# Side-chain substitutions in a minibinder against mouse CD28

The surface covered by this 63-residue minibinder lay on the Ig-like V-type domain of mouse CD28, a T-cell costimulatory receptor. It took in several strands, neighboring loops and a short helix. All structures and binding effects here were computational judgments of a modelled interface, not measurements.

Target: LLVVDSNEVSLSCRYSYNLLAKEFRASLYKGVNSDVEVCVGNGNFTYQPQFRSNAEFNCDGDFDNETVTFRLWNLHVNHTDIYFCKIEFMYPPPYLDNERSNGTIIHIKE

Starting binder: QKSSSSSDENRRFLESLLRILQEPKDKLEAQKKQGGGQDDEEDEEFIKQIETLIEIVEEELSQ

This is the structural model for those sequences.
């Protein structure tokens, strides 16, 4: 549970580090059915990943060896929900993913 | 602190979210009532998260 009263929050998710992966995709999903992709980042461990928001709020993110951190801002009460993260290892083949973990509740107070 | 249009949208969102959360809660509670429910730690944590979110939404709606 993350309680937010500043319109900004950071959500960190652990993943199993894959030493062979060169390209990856991190996704943040919203809702109990985890079917609304609100933020996605693509990158590799060599340079800064690029994140984009598919929602009405903004997002950015960063990777380290075992953790992806999503930074969300311009949040409002109607973004209160449970959120799930996912990481996918895109290259080299074969494609692998981590199962979505337990969700994190973000509560935006105004 | 709020505009009339924005406040109405927020309230409708919260009411919709509360309805959406009820189905997964009811399913898990029904499993628990049958006494044959799973002791899976993941299921119990998910139930707690749903209950927590419901409480948050209800508190917001009560204002």
């Amino acid at each position: 549970l993350l309680v937010v009263d500043s319109n900004e929050v950071s959500l960190s998710c652990r993943y199993s580090y894959n030493l062979l992966a060169k390209e990856f995709r991190a996704s943040l999903y919203k809702g109990v059915n985890s079917d609304v992709e609100v933020c996605v980042g693509n990158g590799n461990f060599t340079y800064q990943p690029q994140f984009r928001s598919n929602a009405e709020f903004n997002c950015d993110g960063d990777f380290d060896n075992e953790t992806v951190t999503f930074r969300l801002w311009n949040l409002h009460v109607n973004h209160t929900d449970i959120y799930f993260c996912k990481i996918e290892f895109m290259y080299p083949p074969p494609y692998l993913d981590n199962e979505r973990s337990n969700g994190t509740i973000i509560h935006i107070k105004e | 602190q709020k505009s009339s249009s924005s406040s109405d949208e927020n309230r409708r969102f919260l009411e919709s979210l509360l309805r959406i959360l009820q189905e997964p809660k009811d399913k898990l509670e029904a499993q628990k009532k049958q006494g044959g429910g799973q002791d899976d730690e993941e299921d119990e944590e998910f139930i707690k998260q749903i209950e927590t979110l419901i409480e948050i939404v209800e508190e917001e709606l009560s204002q």

Two binder helices supplied the contacts. Each candidate was built on the incumbent, the best design up to that point, and every substitution was in the binder.

## Phe13 to Thr, Glu45 to Gln, Gln49 to Asn

Phe13 rested on target Asn78 and Glu45 on target Asn102, while Gln49 lay against target Ile82 and Gly103, hydrogen bonding to the latter's backbone. In simulations, this candidate was predicted to bind less favorably than the incumbent.

Thr13 still met Asn78, but Gln45 only grazed Asn102. Asn49 left Gly103 and bonded to the Asn102 backbone. Shorter side chains may have covered less surface, despite new contacts elsewhere.

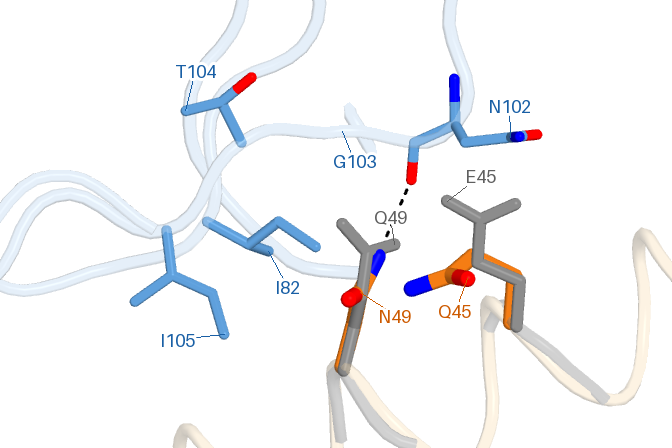
Gln49 to Asn and Glu45 to Gln near target Ile82, Asn102 and Gly103, with old side chains gray, new ones orange and target residues blue. The close-ups each come from a single predicted structure, whose polar contacts are dashed; the discussion ignores those that don't recur across predictions.

## Phe13 to Leu, Glu45 to Tyr, Leu53 to Lys

Besides Phe13 and Glu45, this changed Leu53, which sat on target Asp81, Ile82 and Ile105. Think of the trio as a predicted downgrade to binding.

The binder docked differently, with Leu13 now on Ile82 and Ile105. Lys53 formed a salt bridge with Asp81 but approached target Lys30. Losing a hydrophobic anchor and pairing like charges may have outweighed that bridge.

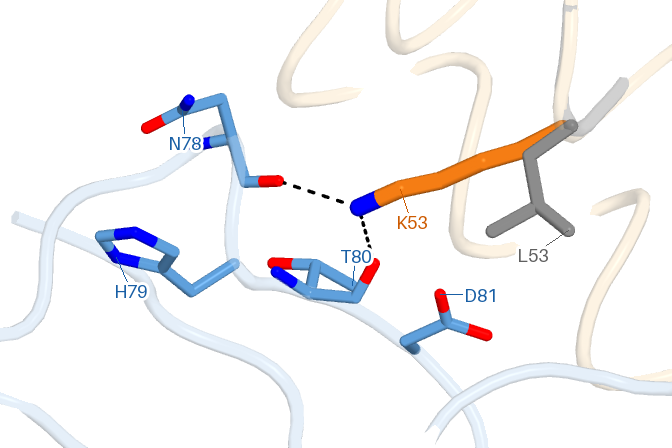
Leu53 to Lys beside target Asn78, Thr80 and Asp81.

## Asn10 to Asp, Glu60 to Asn

Asn10 brushed target Val77 and Asn78, and Glu60 hydrogen bonded to target His107. With both substitutions considered, binding was expected to fall sharply.

No reliable binding arrangement emerged. The shorter Asn60 may have been unable to reach His107, though Asp10 could also have contributed.

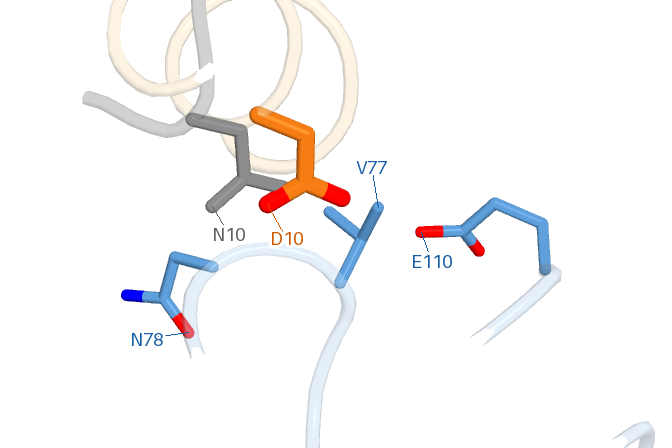
Asn10 to Asp near target Val77, Asn78 and Glu110.

## Asn10 to Leu, Ile20 to Val, Glu42 to Leu

All three originals were peripheral: Asn10 skimmed target Val77 and Asn78, Ile20 target Val32, and Glu42 target Asn102. The simulated candidate was predicted to bind far less favorably than the incumbent.

The model could not place it with confidence, and such light original contacts did not explain why.

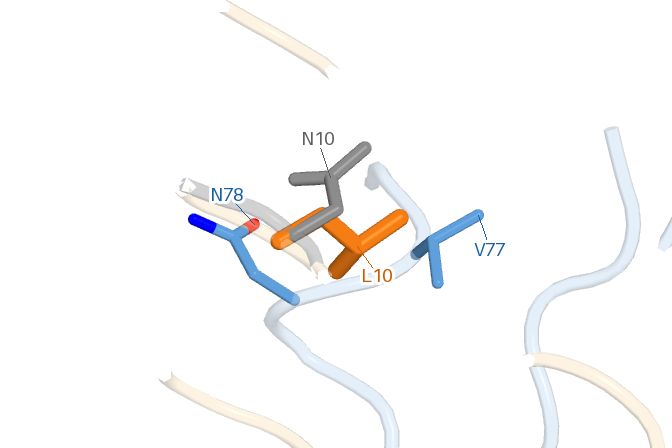
Asn10 to Leu beside target Val77 and Asn78.

## Glu45 to His, Gln49 to Arg

Glu45 leaned on target Asn102, and Gln49 on target Ile82 and Gly103. This pair amounted to a large predicted downgrade.

Its docking was uncertain. A long, charged arginine may have suited the largely nonpolar site around Ile82 poorly, but it was not tested apart from His45.

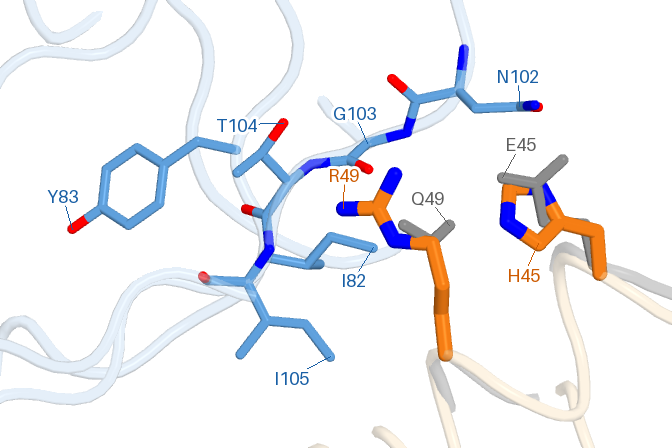
Glu45 to His and Gln49 to Arg near target Ile82, Asn102 and Gly103.

## Gln1 to His, Glu45 to Asn

Gln1 had no lasting target contact, whereas Glu45 lay against target Asn102. With these changes, binding was expected to stay about level.

His1 remained free, Asn45 scarcely reached Asn102, and binder Asn10 gained a hydrogen bond to target Glu110. Glu45 appeared dispensable, but the starting design remained the incumbent.

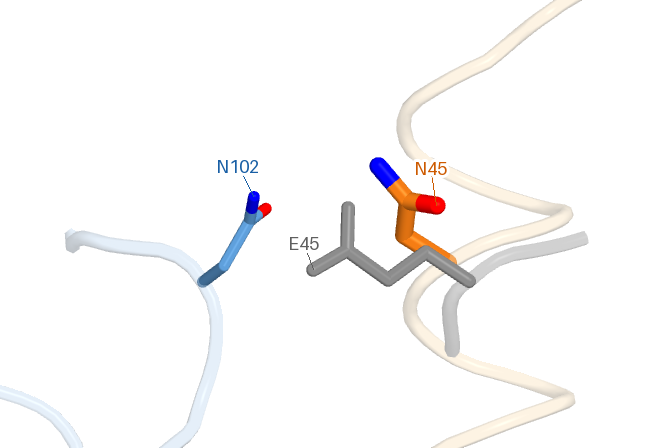
Glu45 to Asn beside target Asn102.

## Leu14 to Tyr, Leu53 to Ile

Leu14 covered target Val77, and Leu53 spanned target Asp81, Ile82 and Ile105. In simulations of the complex, the candidate's predicted binding was much less favorable.

No dependable complex was found. Tyrosine may have crowded Val77, or isoleucine, which branches close to the backbone, may have fitted Leu53's site badly.

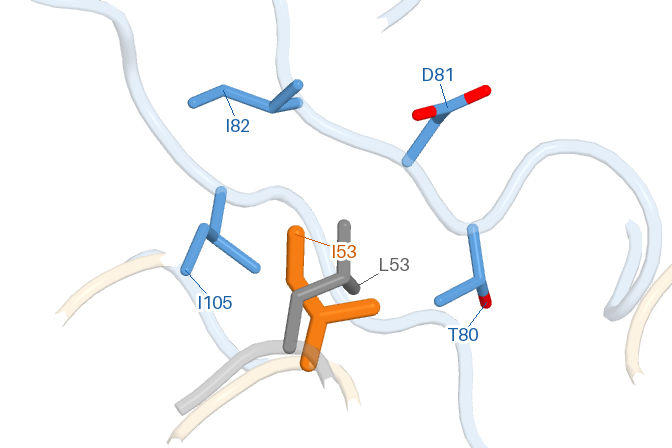
Leu53 to Ile near target Asp81, Ile82 and Ile105.

## Phe13 to Ser, Leu53 to Ile

Phe13's ring lay on target Asn78, while Leu53 contacted target Asp81, Ile82 and Ile105. Think of this combination as a major downgrade in predicted binding.

Placement was again unresolved. Sharing Ile53 with the previous candidate made it a suspect, although serine also removed most of position 13's bulk.

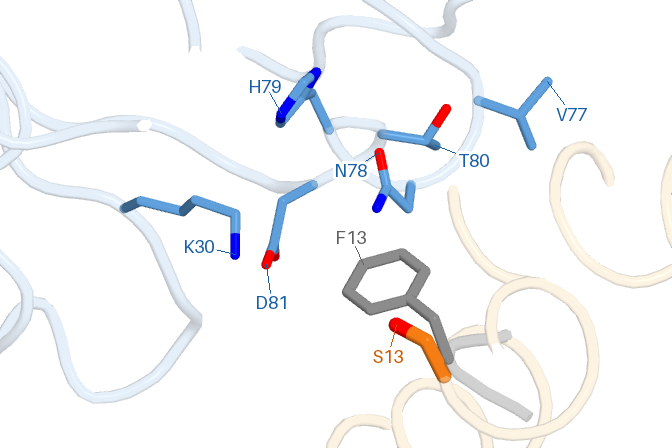
Phe13 to Ser near target Lys30, Asn78 and Thr80.

## Phe46 to Met, Leu53 to Trp

Phe46 nestled against target Val32 and Phe84, and Leu53 against target Asp81, Ile82 and Ile105. Once both were replaced, binding was expected to decrease.

The binder shifted, putting Met46 on target Thr80 and His107, and Trp53 on Val32, Asp81 and Ile105. Both replacements were hydrophobic, suggesting that shape mattered too.

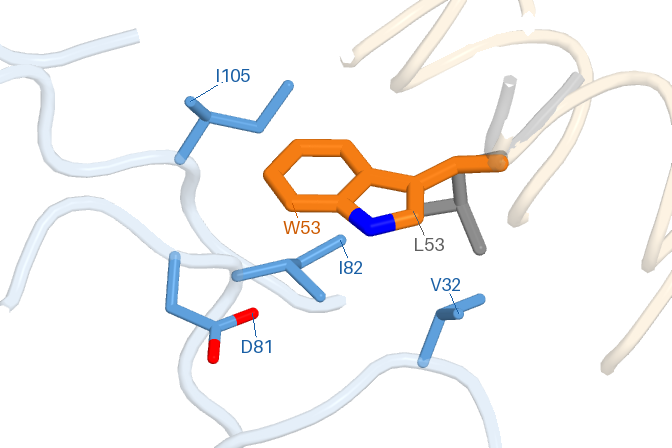
Leu53 to Trp among target Val32, Asp81, Ile82 and Ile105.

## Leu14 to Ala, Phe46 to Val

Leu14 touched target Val77, and Phe46 touched target Val32 and Phe84. The candidate was predicted to bind far less favorably than the incumbent.

It had no convincing docked position. Shrinking two hydrophobic side chains probably left gaps at separate parts of the interface.

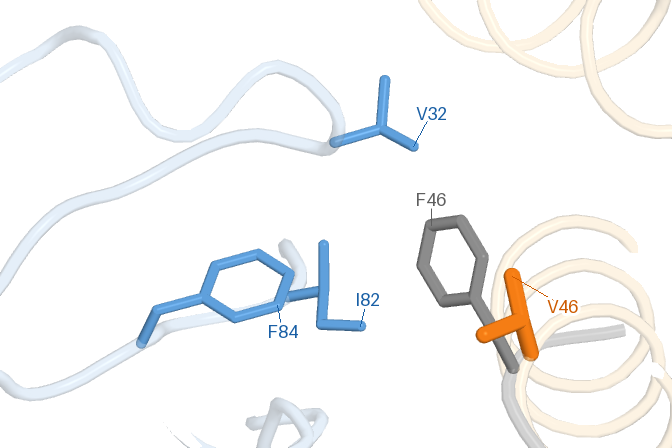
Phe46 to Val near target Val32, Ile82 and Phe84.

## Phe13 to Tyr, Thr52 to Glu

Phe13 sat on target Asn78, and Thr52 on target Ile105. This pair counted as a predicted upgrade and became the incumbent.

Tyr13 kept the Asn78 contact and added hydrogen bonds to target Lys30 and the backbones of target Asn78 and Thr80. Glu52 retained Ile105 and reached target Leu1. Tyrosine's hydroxyl plausibly satisfied polar groups that phenylalanine could not, although either substitution may have helped.

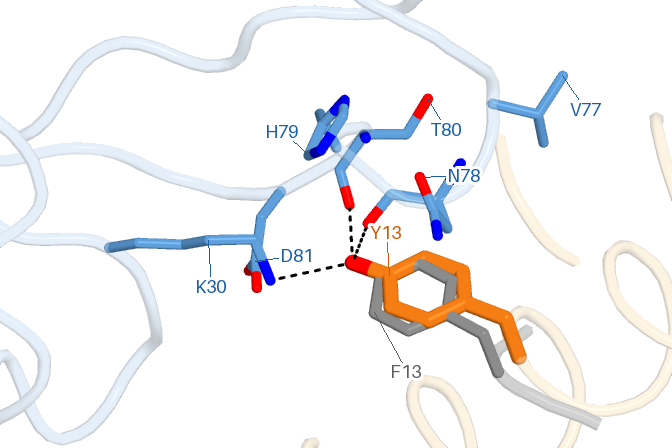
Phe13 to Tyr among target Lys30, Asn78 and Thr80.

## Ile20 to Tyr, Gln49 to Tyr, Glu60 to Arg

Ile20 grazed target Val32, Gln49 contacted target Ile82 and Gly103, and Glu60 bonded to target His107. With all three changed, binding was expected to drop steeply.

The model settled on no trustworthy arrangement. Tyr49 may have been too bulky, or Arg60, lacking a hydrogen-bond acceptor, a poor partner for His107.

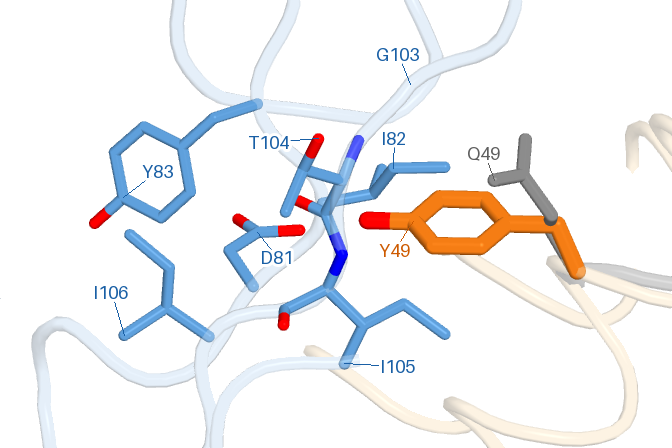
Gln49 to Tyr near target Ile82, Gly103 and Ile105.

## Ile20 to Asp, Gln49 to Leu

Ile20 hardly met target Val32, while Gln49 lay on target Ile82 and bonded to the backbone of target Gly103. In simulations, this candidate was predicted to bind more favorably, and both substitutions were carried forward.

Asp20 stayed marginal. Leu49 gave up the hydrogen bond but covered Ile82, Gly103 and target Ile105, and binder Tyr13 gained packing on target Val77 and Thr80. A compact nonpolar side chain likely suited the two isoleucines better than the asparagine, arginine or tyrosine tried earlier.

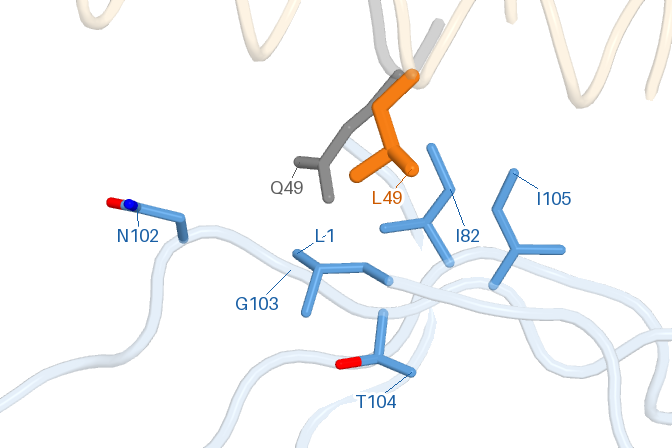
Gln49 to Leu beside target Ile82, Gly103 and Ile105.

## Glu42 to Arg, Glu45 to Asn, Ile47 to Leu

In the incumbent, Glu42 and Ile47 made no steady target contact, and Glu45 just brushed target Asn102. Think of these three as an upgrade to computed binding; the candidate became the incumbent.

Arg42 formed a salt bridge with target Glu99 and hydrogen bonds to Asn102 and the backbone of target Arg100. Asn45 and Leu47 made no persistent contact, and Asn45 had earlier appeared in a neutral candidate. The long, positive arginine was therefore the likeliest contributor.

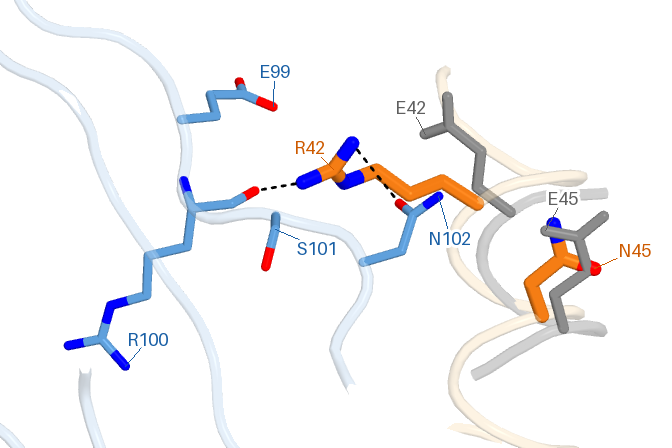
Glu42 to Arg and Glu45 to Asn along target Glu99, Arg100, Ser101 and Asn102.

## Gln1 to His, Lys2 to Asn, Asn10 to Asp

Gln1 and Lys2 had no stable target partners, while Asn10 now rested on target Val77 and bonded to target Glu110. With these substitutions, binding was expected to remain about level, so the incumbent stayed.

Positions 1 and 2 remained unengaged. Asp10 kept Val77 but lost the hydrogen bond, and binder Arg42 added one to the backbone of target Ser101. This tolerance hinted that Asn60 had caused the earlier drop alongside Asp10, though the background had since changed.

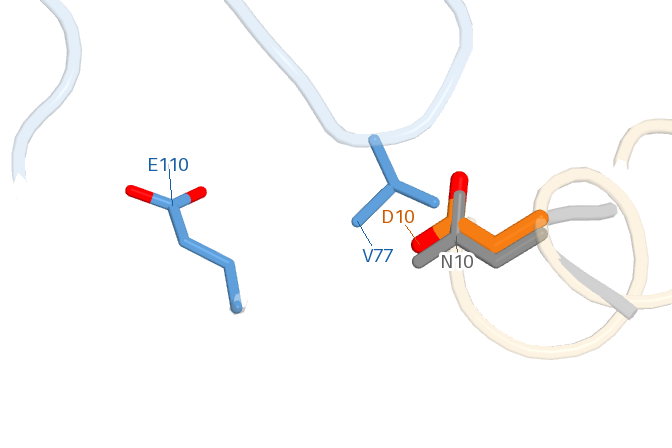
Asn10 to Asp between target Val77 and Glu110.

## Lys2 to Asn, Asn10 to Asp, Pro24 to Met

Lys2 was unengaged, Asn10 contacted target Val77 and Glu110, and Pro24 lay on target Val32. The simulated candidate was predicted to bind about as favorably as the incumbent and was not adopted.

Met24 preserved the Val32 contact, and Asp10 kept Val77 but sat near the like-charged Glu110. Binder Leu49 lost target Ile82, and binder Ile56 lost target Ile105. The contacts did not explain why these losses were tolerated.

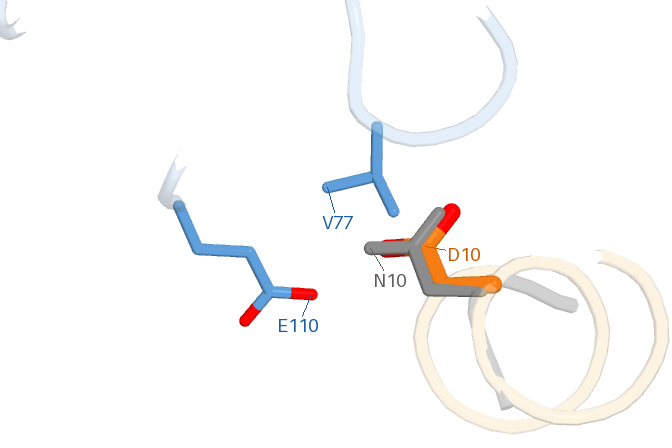
Asn10 to Asp with target Val77 and Glu110.

## The resulting design and the target's preferences

The best design carried Phe13 to Tyr, Ile20 to Asp, Glu42 to Arg, Glu45 to Asn, Ile47 to Leu, Gln49 to Leu and Thr52 to Glu. Its interface was confidently modelled, and its predicted binding was far better than the starting design's.

Final binder: QKSSSSSDENRRYLESLLRDLQEPKDKLEAQKKQGGGQDDERDENFLKLIEELIEIVEEELSQ

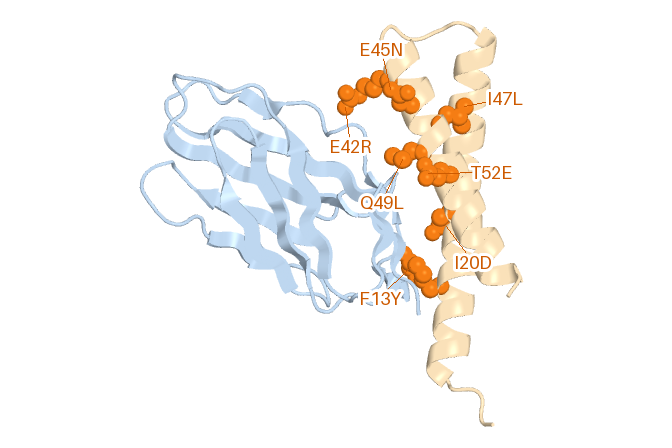
The final complex, with the target pale blue, the binder pale orange and side chains that differ from the start as orange spheres.

The predictions favored a closely fitted hydrophobic center: binder Leu49 and Leu53 over target Ile82 and Ile105, Phe46 against target Val32 and Phe84, and Leu14 on target Val77. Binder Leu21, Ile50 and Ile56 extended this packing but were never varied.

Around that center, they favored polar side chains with reach: Tyr13 for target Lys30 and nearby backbone, Arg42 for the target's Glu99 loop, and Glu60 for target His107. Binder positions 1 and 2 looked permissive, as did Asn at 45 and Met at 24.

The models argued against charged or aromatic replacements at binder positions 49 and 53, isoleucine at 53, smaller side chains at 13, and replacing Leu14, Phe46 or Glu60. Because substitutions always came in groups, each of these preferences remained an inference.